An arginine sat on one helix of the target site, a long, positively charged side chain beside a mixed patch of leucines and polar residues. The target was eS12, a protein of the eukaryotic small ribosomal subunit, and the binder was a 76-residue minibinder. All structures and outcomes here were computed, and none came from an assay.

Target sequence: MAEETSLVADKVPEPAVIDAVADAMPDSLEDALRIVLMKARETNGLICGLSEVTRALDRRTAHLCVLADDCEDEEYKKLVTALAKQNNIDLVSMDEREKLAQWAGLTRMAADGSVRKTLKCSCLAVRDFGERTKALDYLLSQLQ

Starting binder: SEEEERRERQAFARWAQRLLRRLTRIVARMRRNIGRLSRRERRKLRDYEALIRIIKRLLRQLDRQEREYRRRRRNQ

Here is the predicted structure of the unmutated complex.
Amino acid sequence: MAEETSLVADKVPEPAVIDAVADAMPDSLEDALRIVLMKARETNGLICGLSEVTRALDRRTAHLCVLADDCEDEEYKKLVTALAKQNNIDLVSMDEREKLAQWAGLTRMAADGSVRKTLKCSCLAVRDFGERTKALDYLLSQLQ
Amino acid sequence: SEEEERRERQAFARWAQRLLRRLTRIVARMRRNIGRLSRRERRKLRDYEALIRIIKRLLRQLDRQEREYRRRRRNQ
């Protein structure tokens, strides 16, 4: 574990620190989702983008879909929700697309640690959860 | 209720048909000008065409659900 590393708010945790967090029981559904997405990112299991997500839902290659409530494209939200429902893929809502983008690793950081750019991503699909964790088990139990 | 779910499916199908018509018009316009499209615009064209196929498949699924509902009503 990388315990001795001082926490800097704008740094991405080392993989060993992420693994330690993933082994702990999550504090909430949001915490579980964050951990699950971070683990899926490590194995390239995240899909983002309108075309990519809709294709993954249509083909049923995604196991989970996460949609930000503050997505401004109401037609996109409606289509994604319908596709997930028709193909029996779990859909989780969250409040902010910026938070979702940060968890998915879609932010670029300046040298001073400030966010320089956040790629637009209001919806994610997960095709591969990576390592099974207590956070994943918790998340899936809450979606049933 | 089953009837409420049916109404929701029908409303969604009408919305999806409107979206499909709009996307089809956009694609037709882009294809008429295909030689002038940028690389980014050609990528968007392909995305729209894929979306059209997905929406058509979804509408076929909804139509099957409506036919099954009518069959059940006829057999009661």

In the starting model, the binder's first helix laid Phe12, Trp15 and Arg22 along the target's Glu75 to Ala82. Its second helix met the target's Ser51 to Asp58, including that arginine, Arg55, and reached across to Leu79, Leu83 and Gln86. Every mutation was made in the binder, starting from the best design so far, called the template.

Introduced into the template, glycine in place of Asp47 and phenylalanine in place of Leu62 produced a loss in predicted binding. Phe62 settled against the target's Gln86, but Gly47 gave up a hydrogen bond to the target's Ser51. Glycine also tends to loosen helices, which may have added to the cost.

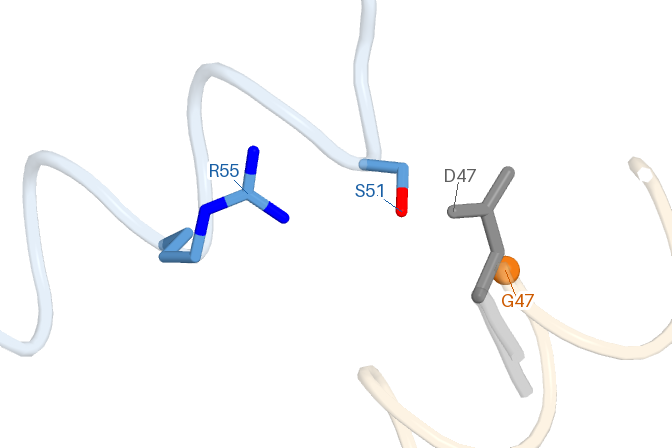
Glycine in place of Asp47 near the target's Ser51 and Arg55, with the old side chain gray, the new one orange and target residues blue. Here and below, any dashes link polar atoms that lie close in one sampled model; the description keeps to bonds found in a majority of the models.

Next came phenylalanine in place of Trp15, glutamate in place of Lys44 and arginine in place of Gln61. The predicted call: far worse. No reliable binding arrangement emerged. Trp15 had rested on the target's Glu75, Lys78 and Leu79, but no one mutation could be blamed.

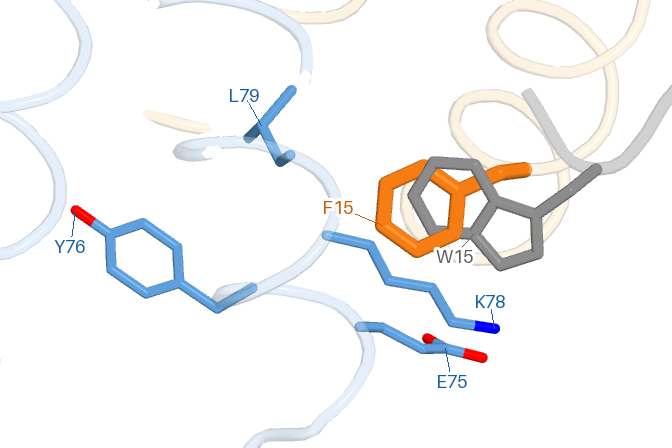
Phenylalanine in place of Trp15, with the target's Glu75, Lys78 and Leu79.

Tyrosine in place of Ala50 with isoleucine in place of Leu51 was worth a look, because it impaired modelled binding. Tyr50 lay against the target's Arg55 and hydrogen-bonded to Asp58. However, the binder's Ile54 lost Arg55, and Ile51 only grazed the target's Leu79, so the new contacts may have come at the expense of old ones.

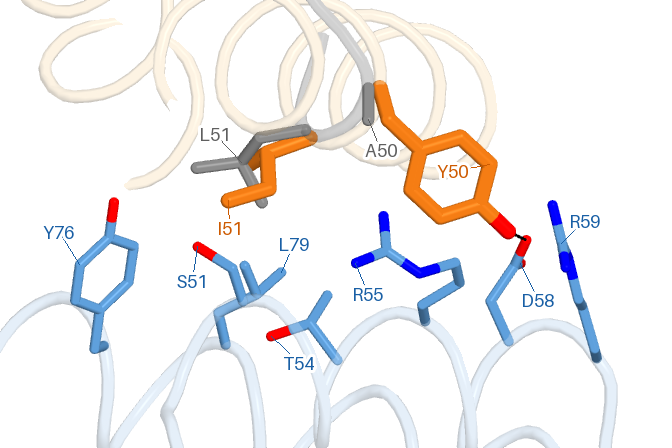
Tyrosine in place of Ala50 and isoleucine in place of Leu51, with the target's Arg55, Asp58 and Leu79.

If tested, histidine in place of Arg22 with tyrosine in place of Ile54 was expected to finish far behind the template. The model could not place this mutant confidently. Arg22 had formed a salt bridge with the target's Glu75, while Ile54 had nestled among the target's Thr54, Arg55, Asp58 and Leu83, perhaps too snugly for a ring.

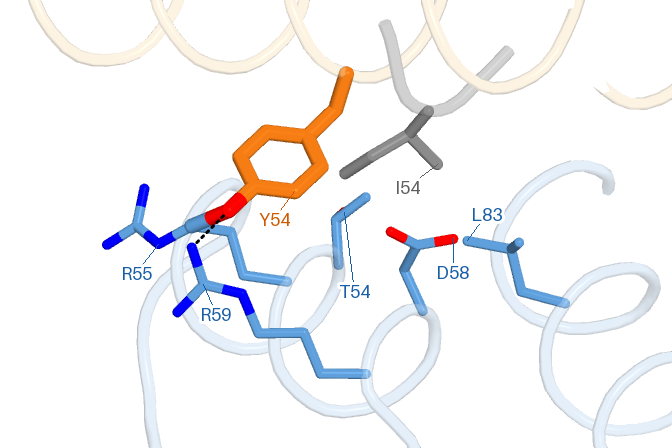
Tyrosine in place of Ile54, with the target's Thr54, Arg55, Asp58 and Leu83.

There was reason to expect that tyrosine in place of Leu19, glutamine in place of Leu51 and isoleucine in place of Leu58 would make binding weaker. The binder shifted: Tyr19 and Gln51 hydrogen-bonded to the target's Gln86, and Ile58 moved from Gln86 to Glu75, Tyr76 and Leu79. The binder's Ile54 lost the target's Asp58 and Leu83, apparently a poor trade.

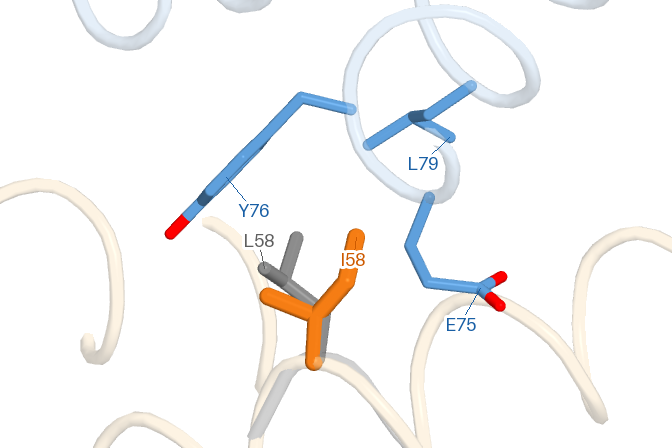
Isoleucine in place of Leu58 by the target's Glu75, Tyr76 and Leu79, with the old binder laid onto the new pose.

Once threonine stood in place of Arg22 and serine in place of Ile54, the predicted interaction was badly undermined, with no convincing pose. Threonine could not supply arginine's charge, and serine offered little of isoleucine's greasy surface. Either loss might have been responsible.

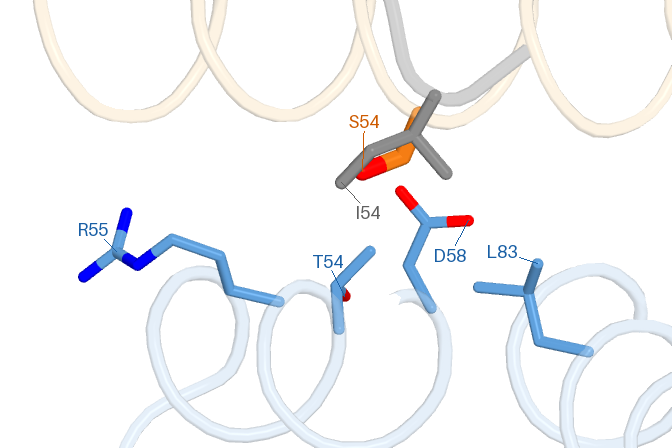
Serine in place of Ile54, with the target's Thr54, Arg55, Asp58 and Leu83.

In the template, arginine in place of Trp15, leucine in place of Ala50 and histidine in place of Arg57 lowered predicted binding. The pose was uncertain. Plausible costs were the missing aromatic ring and the loss of the arginine that had paired with the target's Asp58.

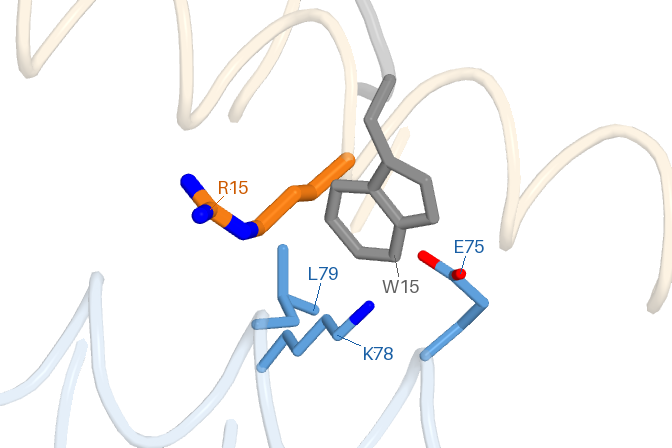
Arginine in place of Trp15, with the target's Glu75, Lys78 and Leu79.

For asparagine in place of Arg22 with isoleucine in place of Leu58, the computed call was far worse, without a trustworthy pose. Neutral asparagine could not keep the salt bridge to the target's Glu75, a likely cost, though reshaping the leucine beside the target's Gln86 may also have mattered.

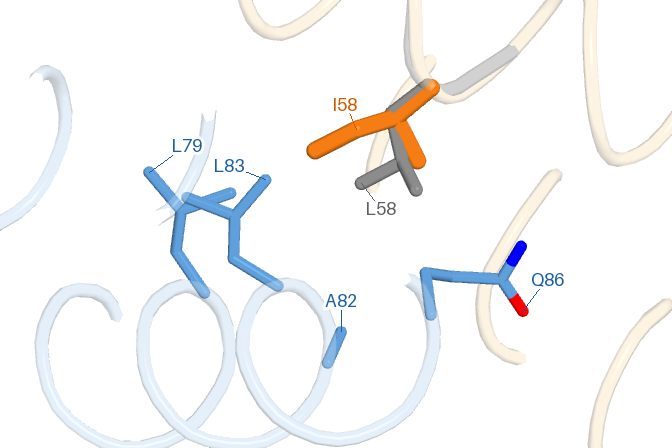
Isoleucine in place of Leu58 near the target's Leu83 and Gln86, with the mutant laid onto the template's pose.

Tyrosine in place of Trp15 with threonine in place of Asp47 deserved a look, as it sharply impaired predicted binding. The model settled on no clear arrangement. Tyrosine kept a ring for the target's Lys78, but threonine removed a negative charge near the target's Ser51 and Arg55, and the two effects could not be separated.

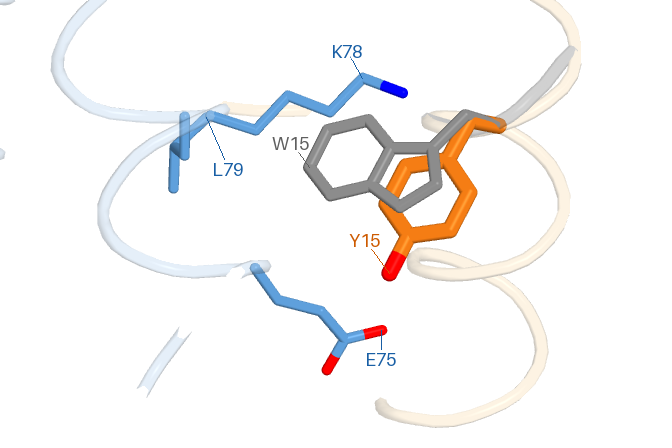
Tyrosine in place of Trp15 near the target's Glu75, Lys78 and Leu79, with the mutant laid onto the template's pose.

Put to the test, arginine in place of Leu51 with glutamine in place of Ile54 was predicted to trail the template badly. No dependable pose was found. The original residues had covered the target's Leu79 and Leu83, which probably made poor neighbours for charged or polar groups.

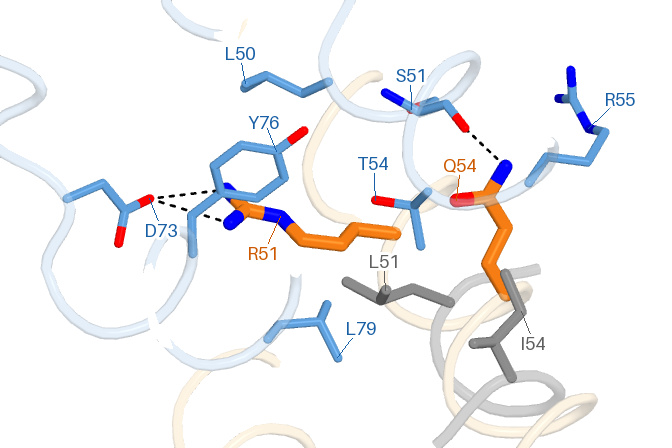
Arginine in place of Leu51 and glutamine in place of Ile54, with the target's Thr54, Arg55 and Leu79.

The model suggested that phenylalanine in place of Trp15 with lysine in place of Leu19 would make binding much weaker. It could not position this mutant with confidence. Trp15 had leaned on the target's Glu75, Lys78 and Leu79, and Leu19 had merely brushed Glu75, but those contacts did not explain so large a drop.

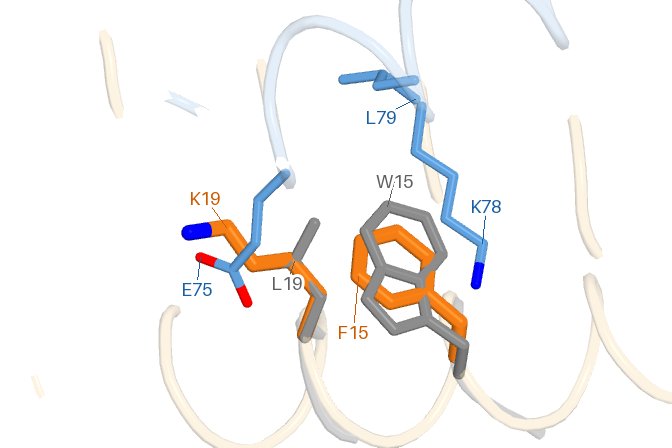
Phenylalanine in place of Trp15 and lysine in place of Leu19 near the target's Glu75 and Lys78, with the mutant laid onto the template's pose.

With aspartate in place of Ala50 and glutamine in place of Lys56, the predicted interaction was greatly strengthened. Where alanine had hardly reached the target's Arg55, Asp50 formed a salt bridge, and the binder's Leu58 gained the target's Leu83. Position 56 made no lasting contact either way. The bridge was the likelier cause, although both mutations trimmed the binder's considerable positive charge. This mutant became the template.

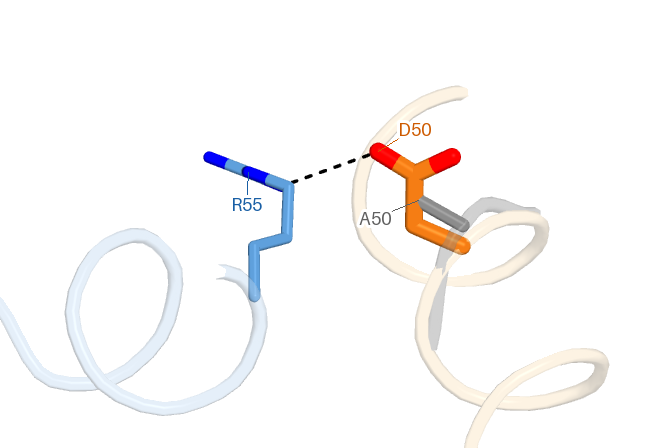
Aspartate in place of Ala50, with the target's Arg55.

Introduced into this new template, phenylalanine in place of Trp15 and glutamine in place of Arg43 produced no net change in computed binding. Phe15 lay on the target's Glu75 and Lys78 as tryptophan had, and position 43 stayed clear of the target. The smaller ring seemed sufficient here, but the template was kept.

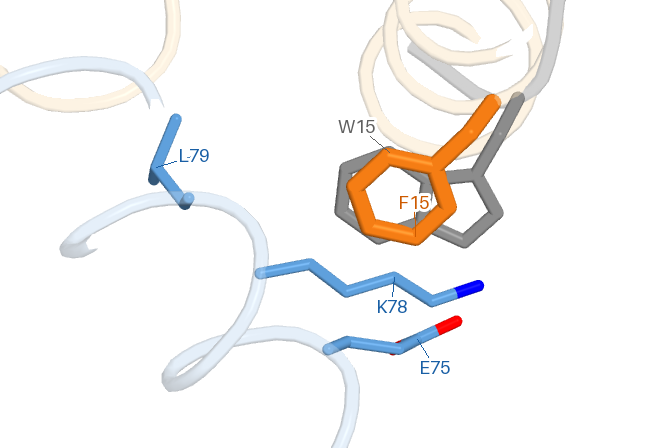
Phenylalanine in place of Trp15, with the target's Glu75, Lys78 and Leu79.

Serine in place of Gln61 and tyrosine in place of Gln65 followed. The predicted call: worse. Ser61 picked up a hydrogen bond to the target's Gln86, but Tyr65 lost the one that Gln65 had made. Packing against the target's Asp58, Tyr76 and Leu79 also slipped, perhaps tipping the balance.

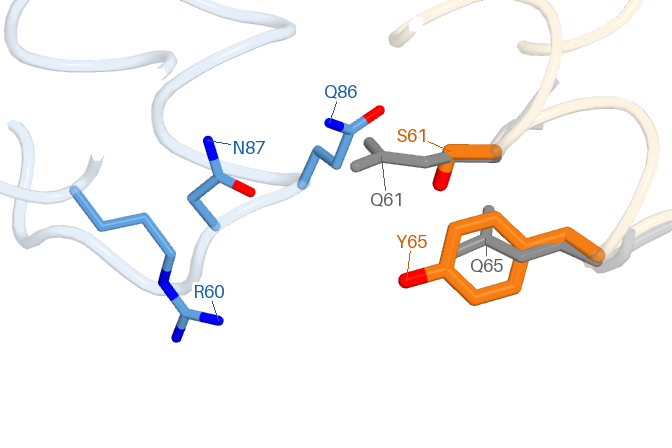
Serine in place of Gln61 and tyrosine in place of Gln65, with the target's Arg60, Gln86 and Asn87.

Alanine in place of Leu19, methionine in place of Arg57 and lysine in place of Leu58 merited a look, because together they reduced modelled binding. The binder moved, and Lys58 took over Arg57's salt bridge with the target's Asp58, while Ala19 and Met57 made no stable contact. The binder's Ile54 and position 58 both left the target's Leu83, a loss the relocated bridge apparently could not offset.

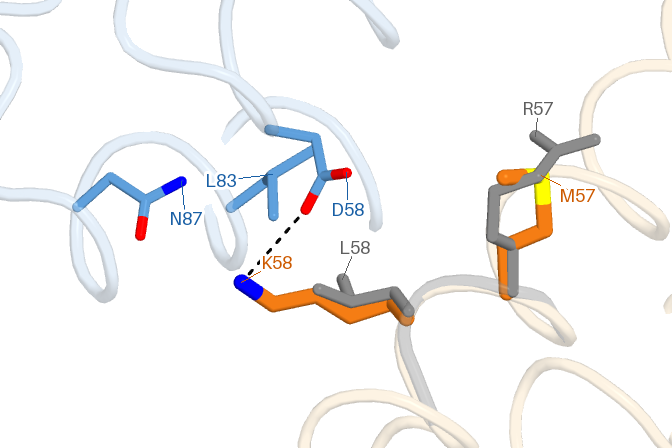
Methionine in place of Arg57 and lysine in place of Leu58 near the target's Asp58 and Leu83, with the old binder laid onto the new pose.

If tested, glutamate in place of Ala11, phenylalanine in place of Trp15 and lysine in place of Leu19 were expected to come out ahead of the template. Lys19 turned a glancing contact with the target's Glu75 into a salt bridge, Phe15 kept tryptophan's contacts, and Glu11 made none that held. The binder's Phe12 gained the target's Leu79 as Leu51 and Ile55 let go of it. Phe15 and Lys19 had fared very poorly together earlier, so their value seemed to depend on context, perhaps Asp50 or Glu11. All three mutations were carried forward.

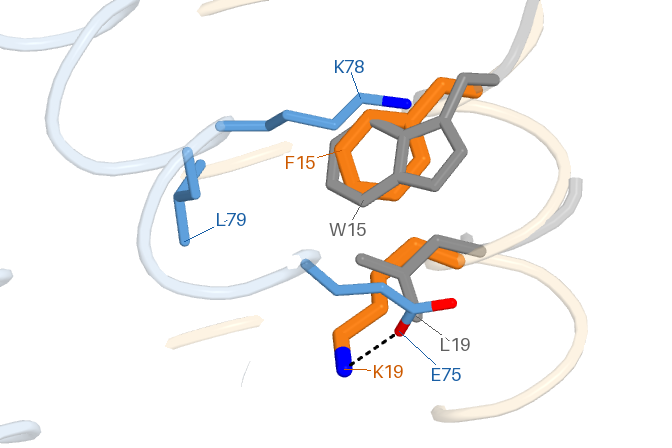
Phenylalanine in place of Trp15 and lysine in place of Leu19, with the target's Glu75, Lys78 and Leu79.

There were grounds to expect that lysine in place of Phe15 with phenylalanine in place of Gln61 would make binding far weaker. No credible pose remained. A positive charge replaced the ring next to the target's Lys78, possibly repelling it, though new bulk near the target's Gln86 could also have hurt.

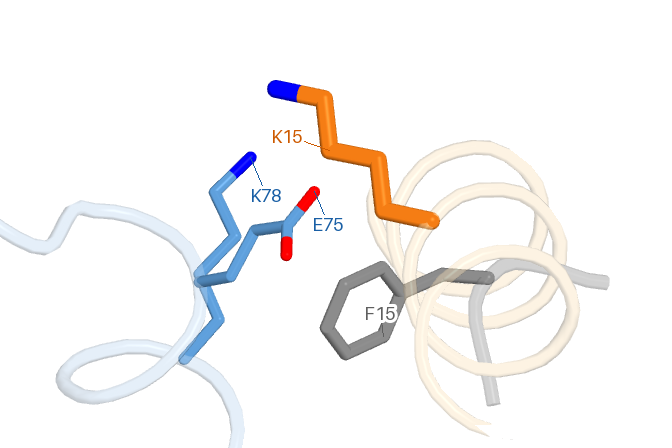
Lysine in place of Phe15, with the target's Glu75 and Lys78.

Once glutamine stood in place of Arg57 and glutamate in place of Leu58, the modelled interaction was severely undermined and the pose became unreliable. The mutant lacked the charge that had paired with the target's Asp58 and carried an acid where leucine had covered the target's Leu83. Both probably counted against it.

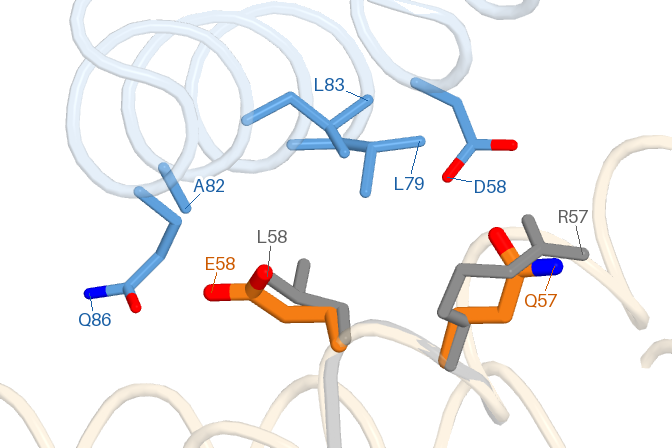
Glutamine in place of Arg57 and glutamate in place of Leu58 near the target's Asp58, Leu83 and Gln86, with the mutant laid onto the template's pose.

Added to the template, alanine in place of Arg21 and glutamate in place of Arg36 left predicted binding about the same. Neither position engaged the target before or after, suggesting that shedding positive charge was not enough by itself. The template stayed.

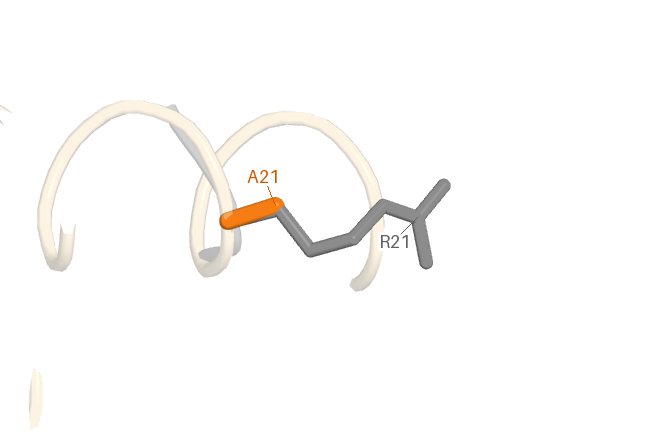
Alanine in place of Arg21, with no target residue close enough to draw.

The best design therefore carried Glu11, Phe15, Lys19, Asp50 and Gln56. Its interface was modelled confidently, and its predicted binding was far better than the starting binder's.

Final binder: SEEEERRERQEFARFAQRKLRRLTRIVARMRRNIGRLSRRERRKLRDYEDLIRIIQRLLRQLDRQEREYRRRRRNQ

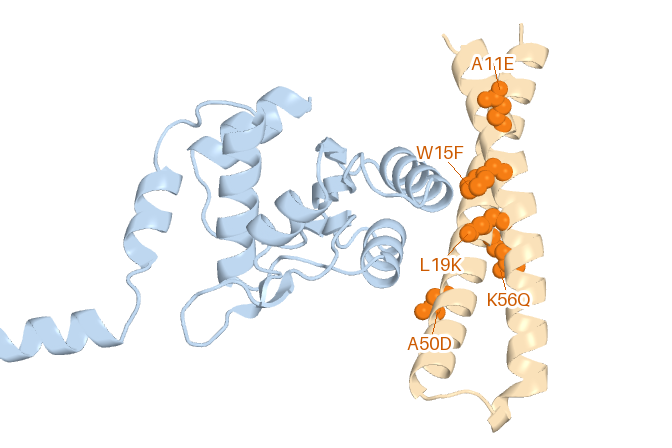
The final complex, with the target pale blue, the binder pale orange and the side chains that differ from the start as orange spheres.

The predictions favored a hydrophobic centre bordered by matched charges. On the binder's second helix, that meant Ile54 and Leu58 over the target's Leu83, acids at 47 and 50 for the target's Arg55, Arg57 for the target's Asp58, and Gln65 to hydrogen-bond with the target's Gln86. On the first helix, it meant aromatic rings at 12 and 15 along the target's Lys78, with Arg22 and, in the right context, Lys19 facing the target's Glu75.

Mutants fared worse in the predictions when they put polar or charged groups at binder positions 51, 54 or 58, a bulky ring at 54 or a positive charge at 15, or when they removed Arg22, Asp47 or Arg57. Because mutations always came in groups, these preferences were inferred from combinations.